Researcher: The target is the Cytochrome b5 heme-binding domain-containing protein from Culicomorpha.
Target sequence: MATKEFTIAEVAEHNKREDLYLIIKDEVYDLTKFAQEHPGGEEILVEYAGKESTEAFDDIGHSQDAKDIMKKYHVGTIVEDERRSNKKKQKEEQKKSSSSSWFSNIKSKFF
Starting binder, our first parent: SEEEEVERYMEIVKRRSEEAKRRLRRARENGASEEEIEELEDYYIYNEFNLIPLVKMLRRLRRRRQ

Co-folded model of the target and the binder:
Amino acid sequence: MATKEFTIAEVAEHNKREDLYLIIKDEVYDLTKFAQEHPGGEEILVEYAGKESTEAFDDIGHSQDAKDIMKKYHVGTIVEDERRSNKKKQKEEQKKSSSSSWFSNIKSKFF
Amino acid sequence: SEEEEVERYMEIVKRRSEEAKRRLRRARENGASEEEIEELEDYYIYNEFNLIPLVKMLRRLRRRRQ
């Protein structure tokens, strides 16, 4: 239960080979040890370090085994008022999706 | 093209991930040491995590090329 809380700005500071974090579903993961395996692979991970990665993570569809292993690298949670899960941004996202309201029209045609 | 290069690398990483997953399961079944299990877990999840920036890169390249 002793979980450290981070602001998004705090996580963004961890964007280096020797200090590398990611945000996935409001949880913060320390991936620093993976930046040192070899030059070719690590540089891609470093370029996206310190950033929100929930959508990409969901697109991949990681196995339950991978999700369980990820917990080993968990170092904290995003502070409550910055979390995606409980932001009033869901309301704002719906309103800002009005520029994509033709998507809504397409969806209603499918229904 | 850059998109094709990213797609090829994603396939390599996916293949490595599947191989690592299989090796990890076998090691667990055989009662491997905690250090050996941790090394295999790290390699497996390393490959899984490297897919994240590749997906982001591919989405950006496809959006730009559209």
Structures and effects here are all computed, not measured: each effect rests on how a structure prediction model scores the interface. What happens with glutamate in place of Phe49, in the binder's second helix?

Modeller: Predicted affinity decreases sharply, so the parent stays. In the parent, Phe49 lies against the target's Leu31, Phe34 and Met70. The variant has no reliable modelled pose, so its new contacts can't be read. Probably a charged side chain is a poor match for that nonpolar patch.

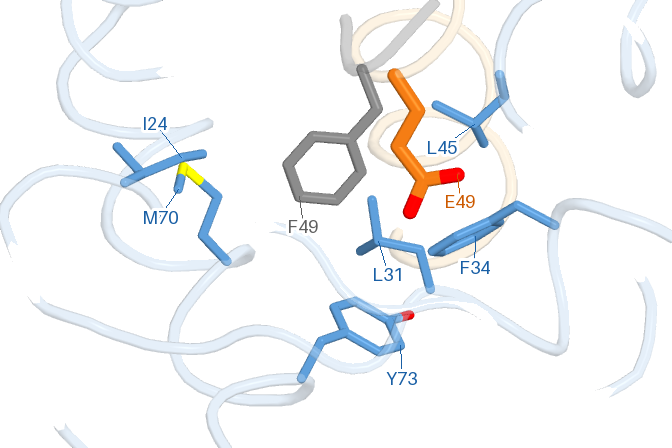
Binder mutation Phe49 to glutamate, with the old side chain gray, the new one orange and target residues including Leu31, Phe34 and Met70 blue. The close-ups each come from a single predicted structure, whose polar contacts are dashed; the description keeps to bonds found in a majority of the models.

Researcher: Now three together: isoleucine in place of Leu24 and glutamine in place of Arg28, both in the first helix, and aspartate in place of Tyr46 in the second.

Modeller: This variant ranks far worse in silico, and the parent is kept. Leu24 makes only slight contact with the target's Asp65 and Ile69, but Arg28 forms a salt bridge with Asp65, and Tyr46 rests on Phe34. Glutamine has no charge to offer Asp65, which may contribute. The pose is again unreliable, and the three effects can't be separated.

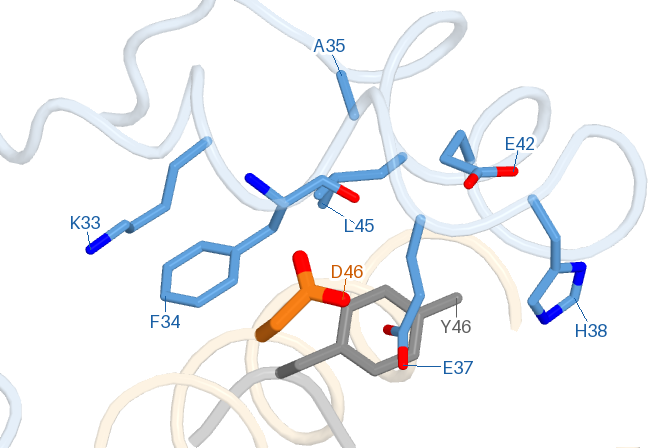
Binder mutation Tyr46 to aspartate, shown near target residues including Lys33, Phe34 and His38.

Researcher: What about aspartate in place of Tyr46 again, now with tyrosine in place of Phe49 and phenylalanine in place of Leu51, all in the second helix?

Modeller: The mutations are predicted to be very harmful as a set, so nothing carries forward. The parent's Tyr46 and Phe49 share the target's Phe34, while Leu51 sits against Ile60. Aspartate gives up an aromatic surface there, a plausible part of the loss, but the model settles on no trustworthy pose and no single mutation can be blamed.

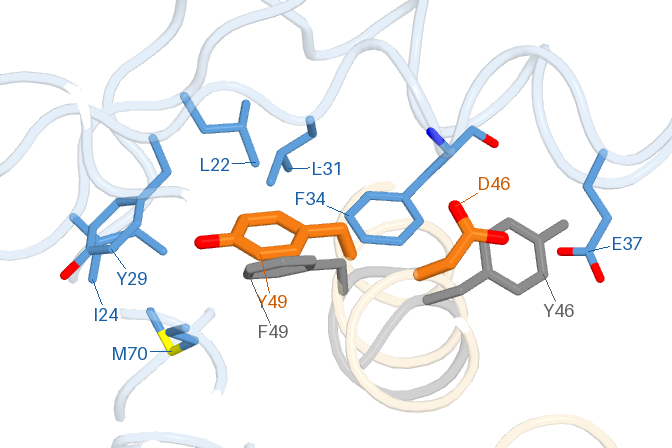
Binder mutations Phe49 to tyrosine and Tyr46 to aspartate, near target residues including Leu31, Phe34 and Met70.

Researcher: And tryptophan in place of Glu38, tyrosine in place of Asp42 and leucine in place of Pro53, still in the second helix?

Modeller: It underperforms the parent by a wide margin in silico and is dropped. Asp42 bridges the target's Lys33 and Lys72 and hydrogen-bonds to Tyr73. Glu38 has marginal contact with Lys72, and Pro53 touches Ile44, Leu45 and Tyr48. Losing acidic groups beside lysines is a likely factor, though the shares are unknown and the variant's pose is not dependable.

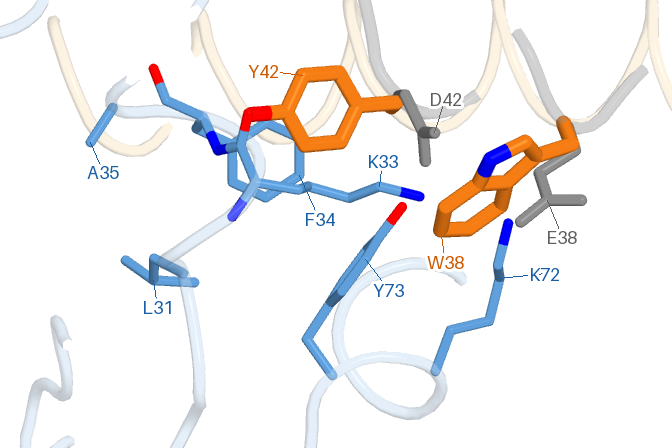
Binder mutations Asp42 to tyrosine and Glu38 to tryptophan, near target residues including Lys33, Lys72 and Tyr73.

Researcher: Next, a single mutation further along that helix: isoleucine in place of Leu54.

Modeller: It is predicted to be harmless, with affinity about level, and the parent stays. Leu54 leans on the target's Ile44, and isoleucine touches it only lightly. Both are nonpolar and similar in size, which may be why so little changes.

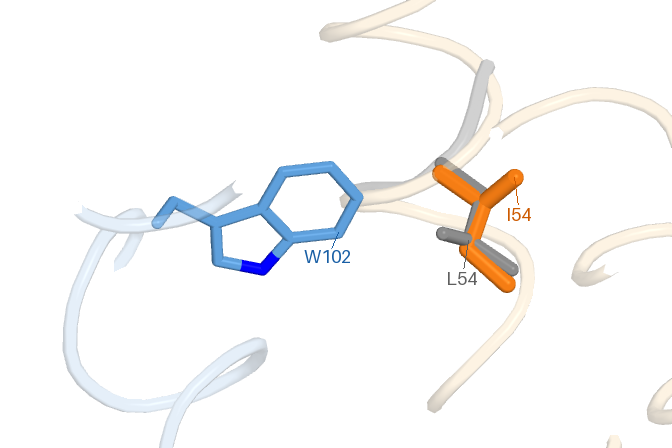
Binder mutation Leu54 to isoleucine, with the target's Trp102 drawn.

Researcher: Then valine in place of Ile45 together with lysine in place of Arg59?

Modeller: Predicted affinity increases, and this variant becomes the parent. Valine keeps the target's Ala66, Ile69 and Met70 but gives up Phe34 and Tyr73. Lys59 keeps the salt bridges to Glu55 and Asp59, as expected of another positive charge. Binder residue Asn50 also gains contact with Leu45. These contacts don't clearly explain the gain, nor which mutation brings it.

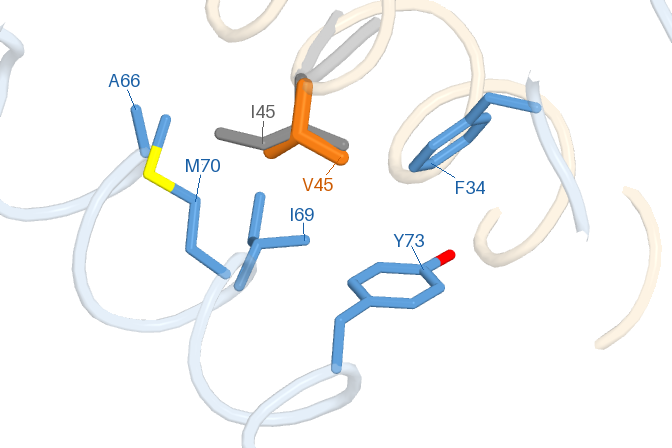
Binder mutation Ile45 to valine, near target residues including Phe34, Ala66, Ile69 and Met70.

Researcher: From that parent, arginine in place of Glu35, alanine in place of Pro53 and arginine in place of Met57?

Modeller: The modelled interaction gets stronger again, and all three mutations carry forward. Residue 35 has no steady target contact before or after. Ala53 keeps Pro53's contacts with the target's Ile44, Leu45 and Tyr48. Met57 touches Tyr48 and Trp102; Arg57 trades Trp102 for Ile44 and adds a salt bridge with Glu47. That new charge pair may help, but the mutations aren't tested apart.

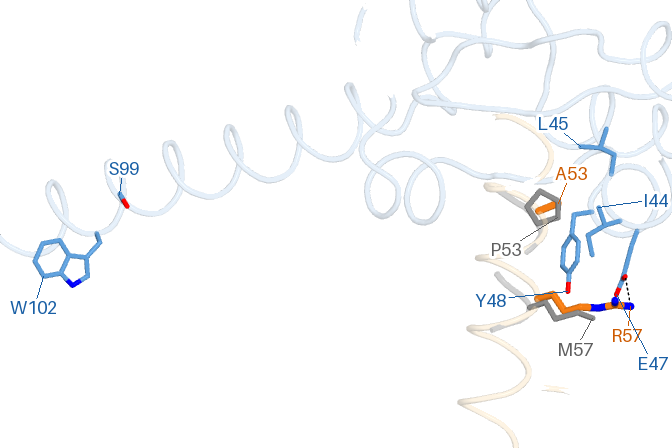
Binder mutations Pro53 to alanine and Met57 to arginine, near target residues including Ile44, Glu47, Tyr48 and Trp102.

Researcher: With the new parent, what does tyrosine in place of Glu41, early in the second helix, do?

Modeller: It ranks far worse by prediction, so the parent remains. Glu41 touches the target's Ile69 and pairs with Lys72. Tyr41 still reaches both, and hydrogen-bonds to the backbone of Ile69, but has no negative charge for the lysine. The pose also shifts, breaking the Arg28 bridge to Asp65 and the Tyr44 hydrogen bond to Ser63. The lost charge pairs probably outweigh the new contacts.

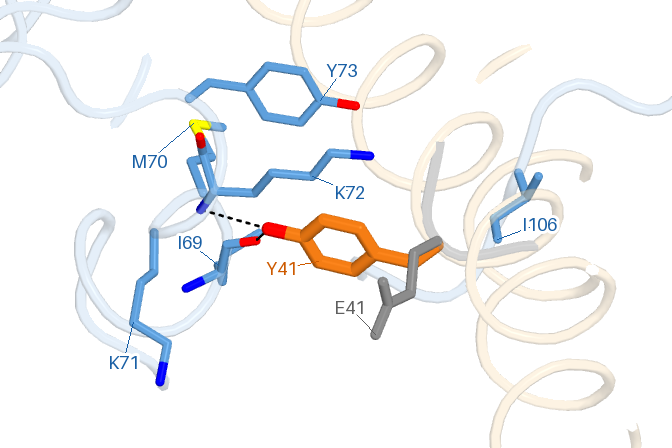
Binder mutation Glu41 to tyrosine, near target residues including Ile69, Lys72 and Tyr73.

Researcher: And methionine in place of Lys56, near the far end of the helix?

Modeller: This one outperforms the parent in silico and replaces it. Lys56 touches the target's Tyr48, Ser53 and Ala56 and hydrogen-bonds to the backbone of Glu52. Met56 loses that hydrogen bond and Ala56, keeps Tyr48 and Ser53, and adds Lys51. Perhaps an uncharged side chain is easier to bury here; the contacts alone don't settle it.

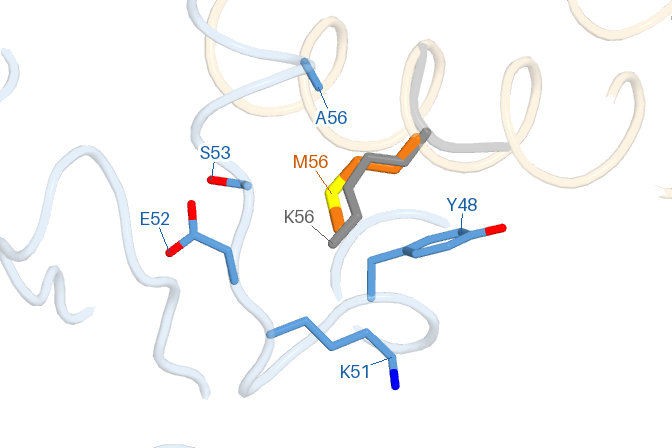
Binder mutation Lys56 to methionine, near target residues including Tyr48, Lys51, Glu52 and Ser53.

Researcher: Now glutamate in place of Asp42 with leucine in place of Ile52?

Modeller: Predicted affinity falls steeply, and the parent stays. Glu42 keeps the salt bridge to the target's Lys33 but loses Lys72 and the hydrogen bond to Tyr73. Leu52 retains Phe57 and Ile60, gains Ser53 and Ala56, and leaves His62. The longer acid may fit this site less well, but the leucine could share the blame.

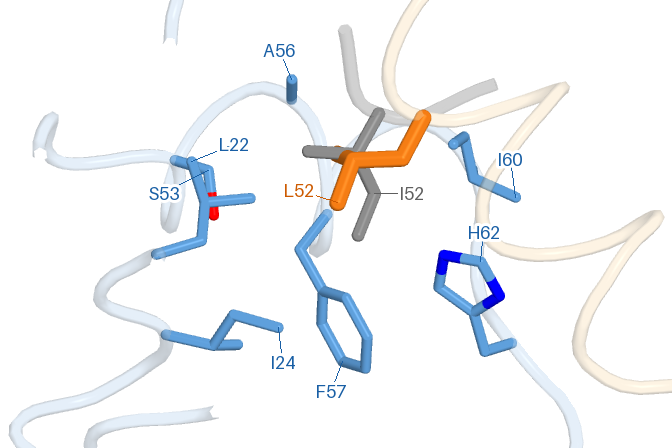
Binder mutation Ile52 to leucine, near target residues including Phe57, Ile60 and His62.

Researcher: What if alanine takes the place of Asp42, with arginine in place of Leu51?

Modeller: The pair is predicted to be harmful, so neither is kept. Ala42 only grazes the target's Phe34 and Tyr73, with no salt bridge to Lys33 or Lys72. Arg51 still lies on Ile60, as Leu51 does. The missing negative charge is the likelier cause, though arginine's effect isn't isolated.

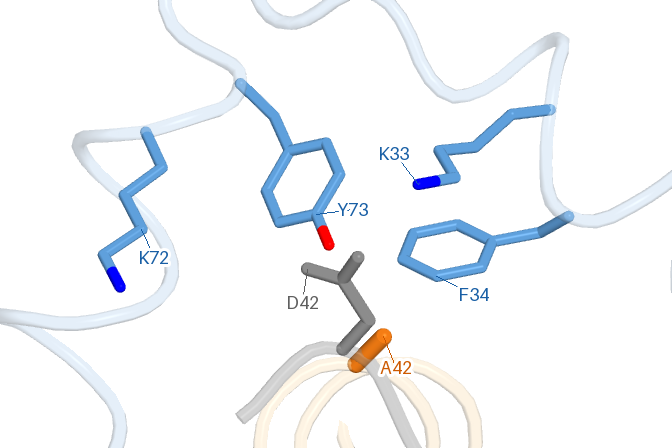
Binder mutation Asp42 to alanine, near target residues Lys33, Phe34, Lys72 and Tyr73.

Researcher: Phenylalanine in place of Arg57, alone?

Modeller: The variant ranks worse than the parent in the predictions and is set aside. Phe57 keeps contact with the target's Ile44 and Tyr48 but loses the salt bridge to Glu47. As the nonpolar contacts survive, the lost charge pair is the probable reason.

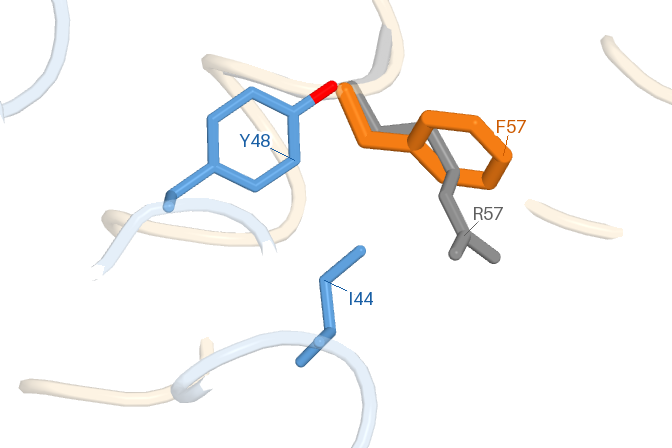
Binder mutation Arg57 to phenylalanine, near the target's Ile44 and Tyr48.

Researcher: Leucine in place of Asn50, leucine in place of Lys59 and glutamate in place of Arg60?

Modeller: Predicted affinity is essentially unchanged, and the parent is retained. Leu50 adds the target's Ile44 to Leu45. Leu59 still touches Glu55 but loses the salt bridge to Asp59. Glu60 keeps a hydrogen bond to Tyr48, yet now sits near Glu47, a like charge. Gains and losses may cancel, or these positions may simply matter little.

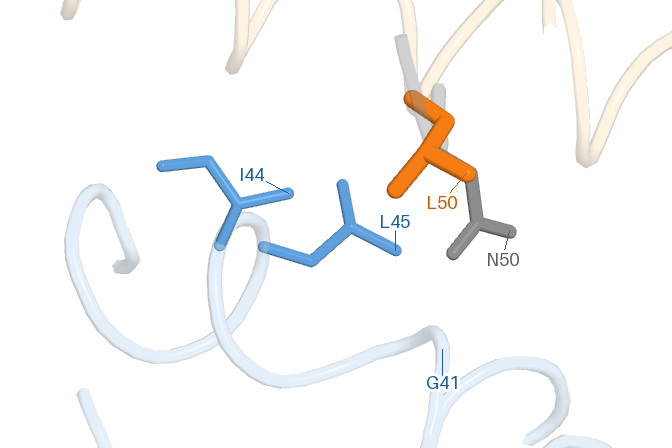
Binder mutation Asn50 to leucine, near the target's Gly41, Ile44 and Leu45.

Researcher: And lysine in place of Arg28, tyrosine in place of Phe49 and arginine in place of Lys59?

Modeller: The modelled interaction gets much weaker, so the parent stands. Lys28 has no steady target contact, losing Asp65. Tyr49 keeps the target's Leu31 and Phe34, gains Leu20, Leu22 and Leu45, and hydrogen-bonds to Leu45's backbone, but leaves Met70. Arg59 bridges both Glu55 and Asp59. The lost Asp65 pair may matter, but the mutations aren't separated.

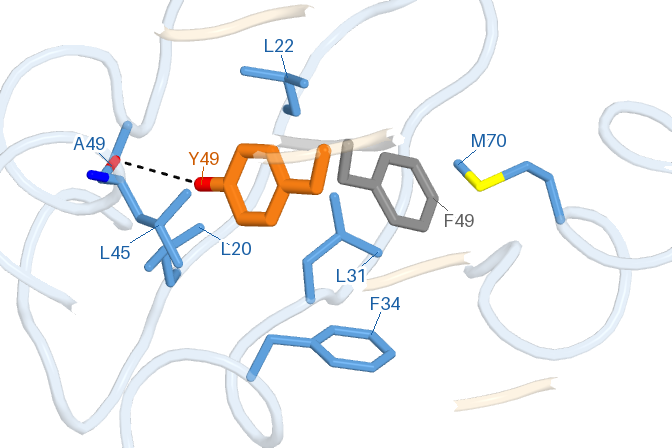
Binder mutation Phe49 to tyrosine, near target residues including Leu22, Leu31, Phe34, Leu45 and Met70.

Researcher: Glutamine in place of Tyr46, glycine in place of Glu48 and glutamate in place of Lys59?

Modeller: The set is predicted to be severely harmful, and the parent is unchanged. Tyr46 touches the target's Phe34 and His38; Glu48 touches Ala66 and His62, with a hydrogen bond to the latter. Lys59 pairs with Asp59. Glycine has no side chain to replace Glu48's contacts, and glutamate would put like charge near Asp59. Either could contribute, but the pose is too uncertain to say.

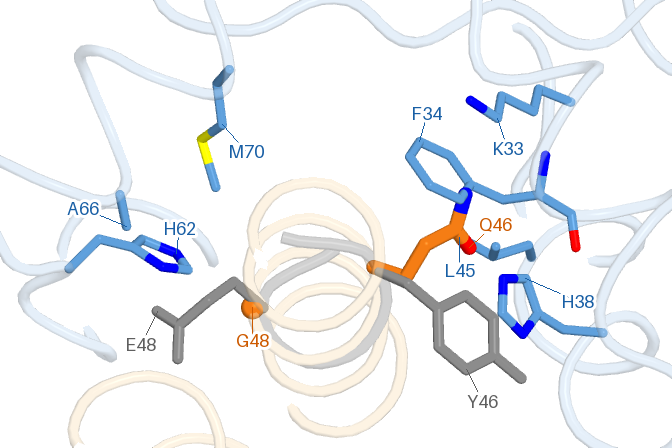
Binder mutations Tyr46 to glutamine and Glu48 to glycine, near target residues including Phe34, His38, His62 and Ala66.

Researcher: Isoleucine in place of Glu41, by itself?

Modeller: Predicted affinity drops heavily, and the mutation isn't adopted. Ile41 has only faint contact with the target's Ile69 and Lys72. The salt bridge to Lys72 goes, as do Arg28's bridge to Asp65 and Tyr44's hydrogen bond to Ser63. A nonpolar side chain can't answer the lysine's charge, the likely root of the loss.

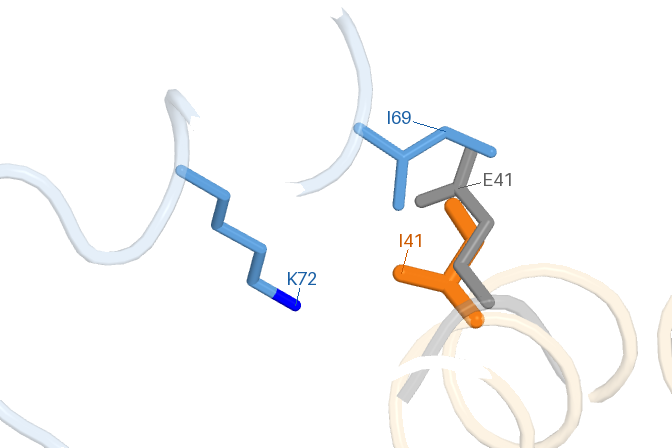
Binder mutation Glu41 to isoleucine, near the target's Ile69 and Lys72.

Researcher: Arginine in place of Val45 with phenylalanine in place of Leu54?

Modeller: It does far worse than the parent in silico and is rejected. Arg45 reaches the target's Ile69, Met70 and Tyr73 but sits close to Lys72, a like charge. The salt bridges from Arg28, Glu41 and Asp42 to Asp65, Lys72 and Lys33 disappear. Phe54 stays on Ile44. Repulsion at Lys72 is a reasonable suspect, though Phe54 isn't cleared.

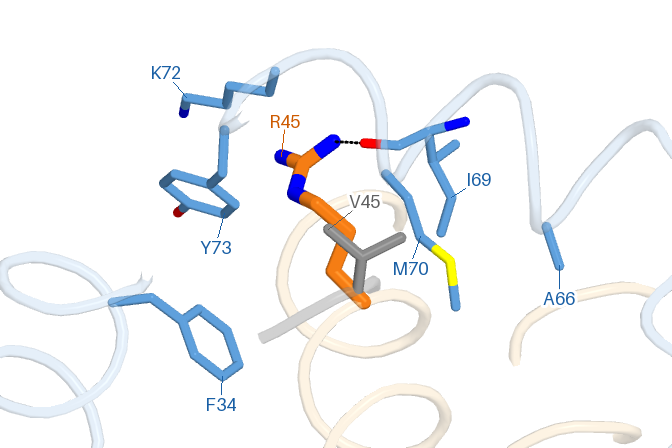
Binder mutation Val45 to arginine, near target residues including Ala66, Ile69, Met70 and Lys72.

Researcher: Which design ends up best?

Modeller: The variant with methionine at position 56, which also carries Arg35, Val45, Ala53, Arg57 and Lys59. Its predicted affinity is far higher than the starting design's.
Final design: SEEEEVERYMEIVKRRSEEAKRRLRRARENGASEREIEELEDYYVYNEFNLIALVMRLKRLRRRRQ

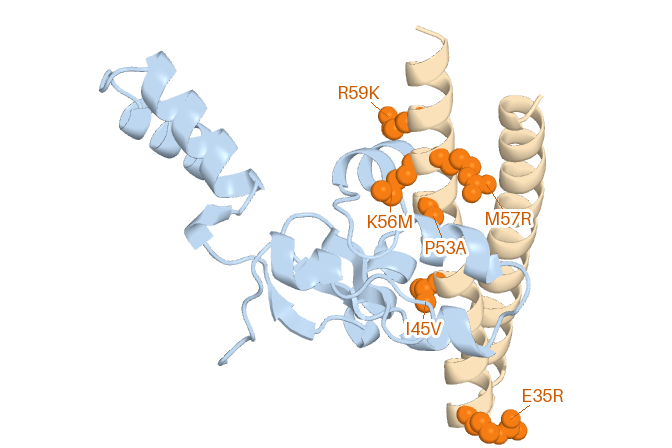
The whole final complex, target pale blue and binder pale orange, with side chains that differ from the start as orange spheres.

Researcher: So what does this target want from a binder?

Modeller: The predictions favor a second helix that matches charge at its edges and stays nonpolar between them. The clearest need is an acid at 41 for the target's Lys72: tyrosine and isoleucine each fail there alone. Aspartate at 42, facing Lys33 and Lys72, also looks important, though every replacement came with other mutations. The same doubt covers Arg28, which pairs with Asp65, and Tyr46 and Glu48.

Phe49 suits the patch of Leu31, Phe34 and Met70. Glutamate alone is predicted to ruin it, and tyrosine appears only in losing sets. Small nonpolar residues at 45 and 53 belong to improved sets, while 54 accepts leucine or isoleucine equally. At 56, methionine is favored over lysine; at 57, arginine, facing Glu47, over phenylalanine. Positions 50, 59 and 60 look more tolerant, at least for the one set that changed all three.

What the predictions advise against is removing the acids that face Lys33 and Lys72, placing positive charge beside Lys72, or putting an acid into the Phe34 patch.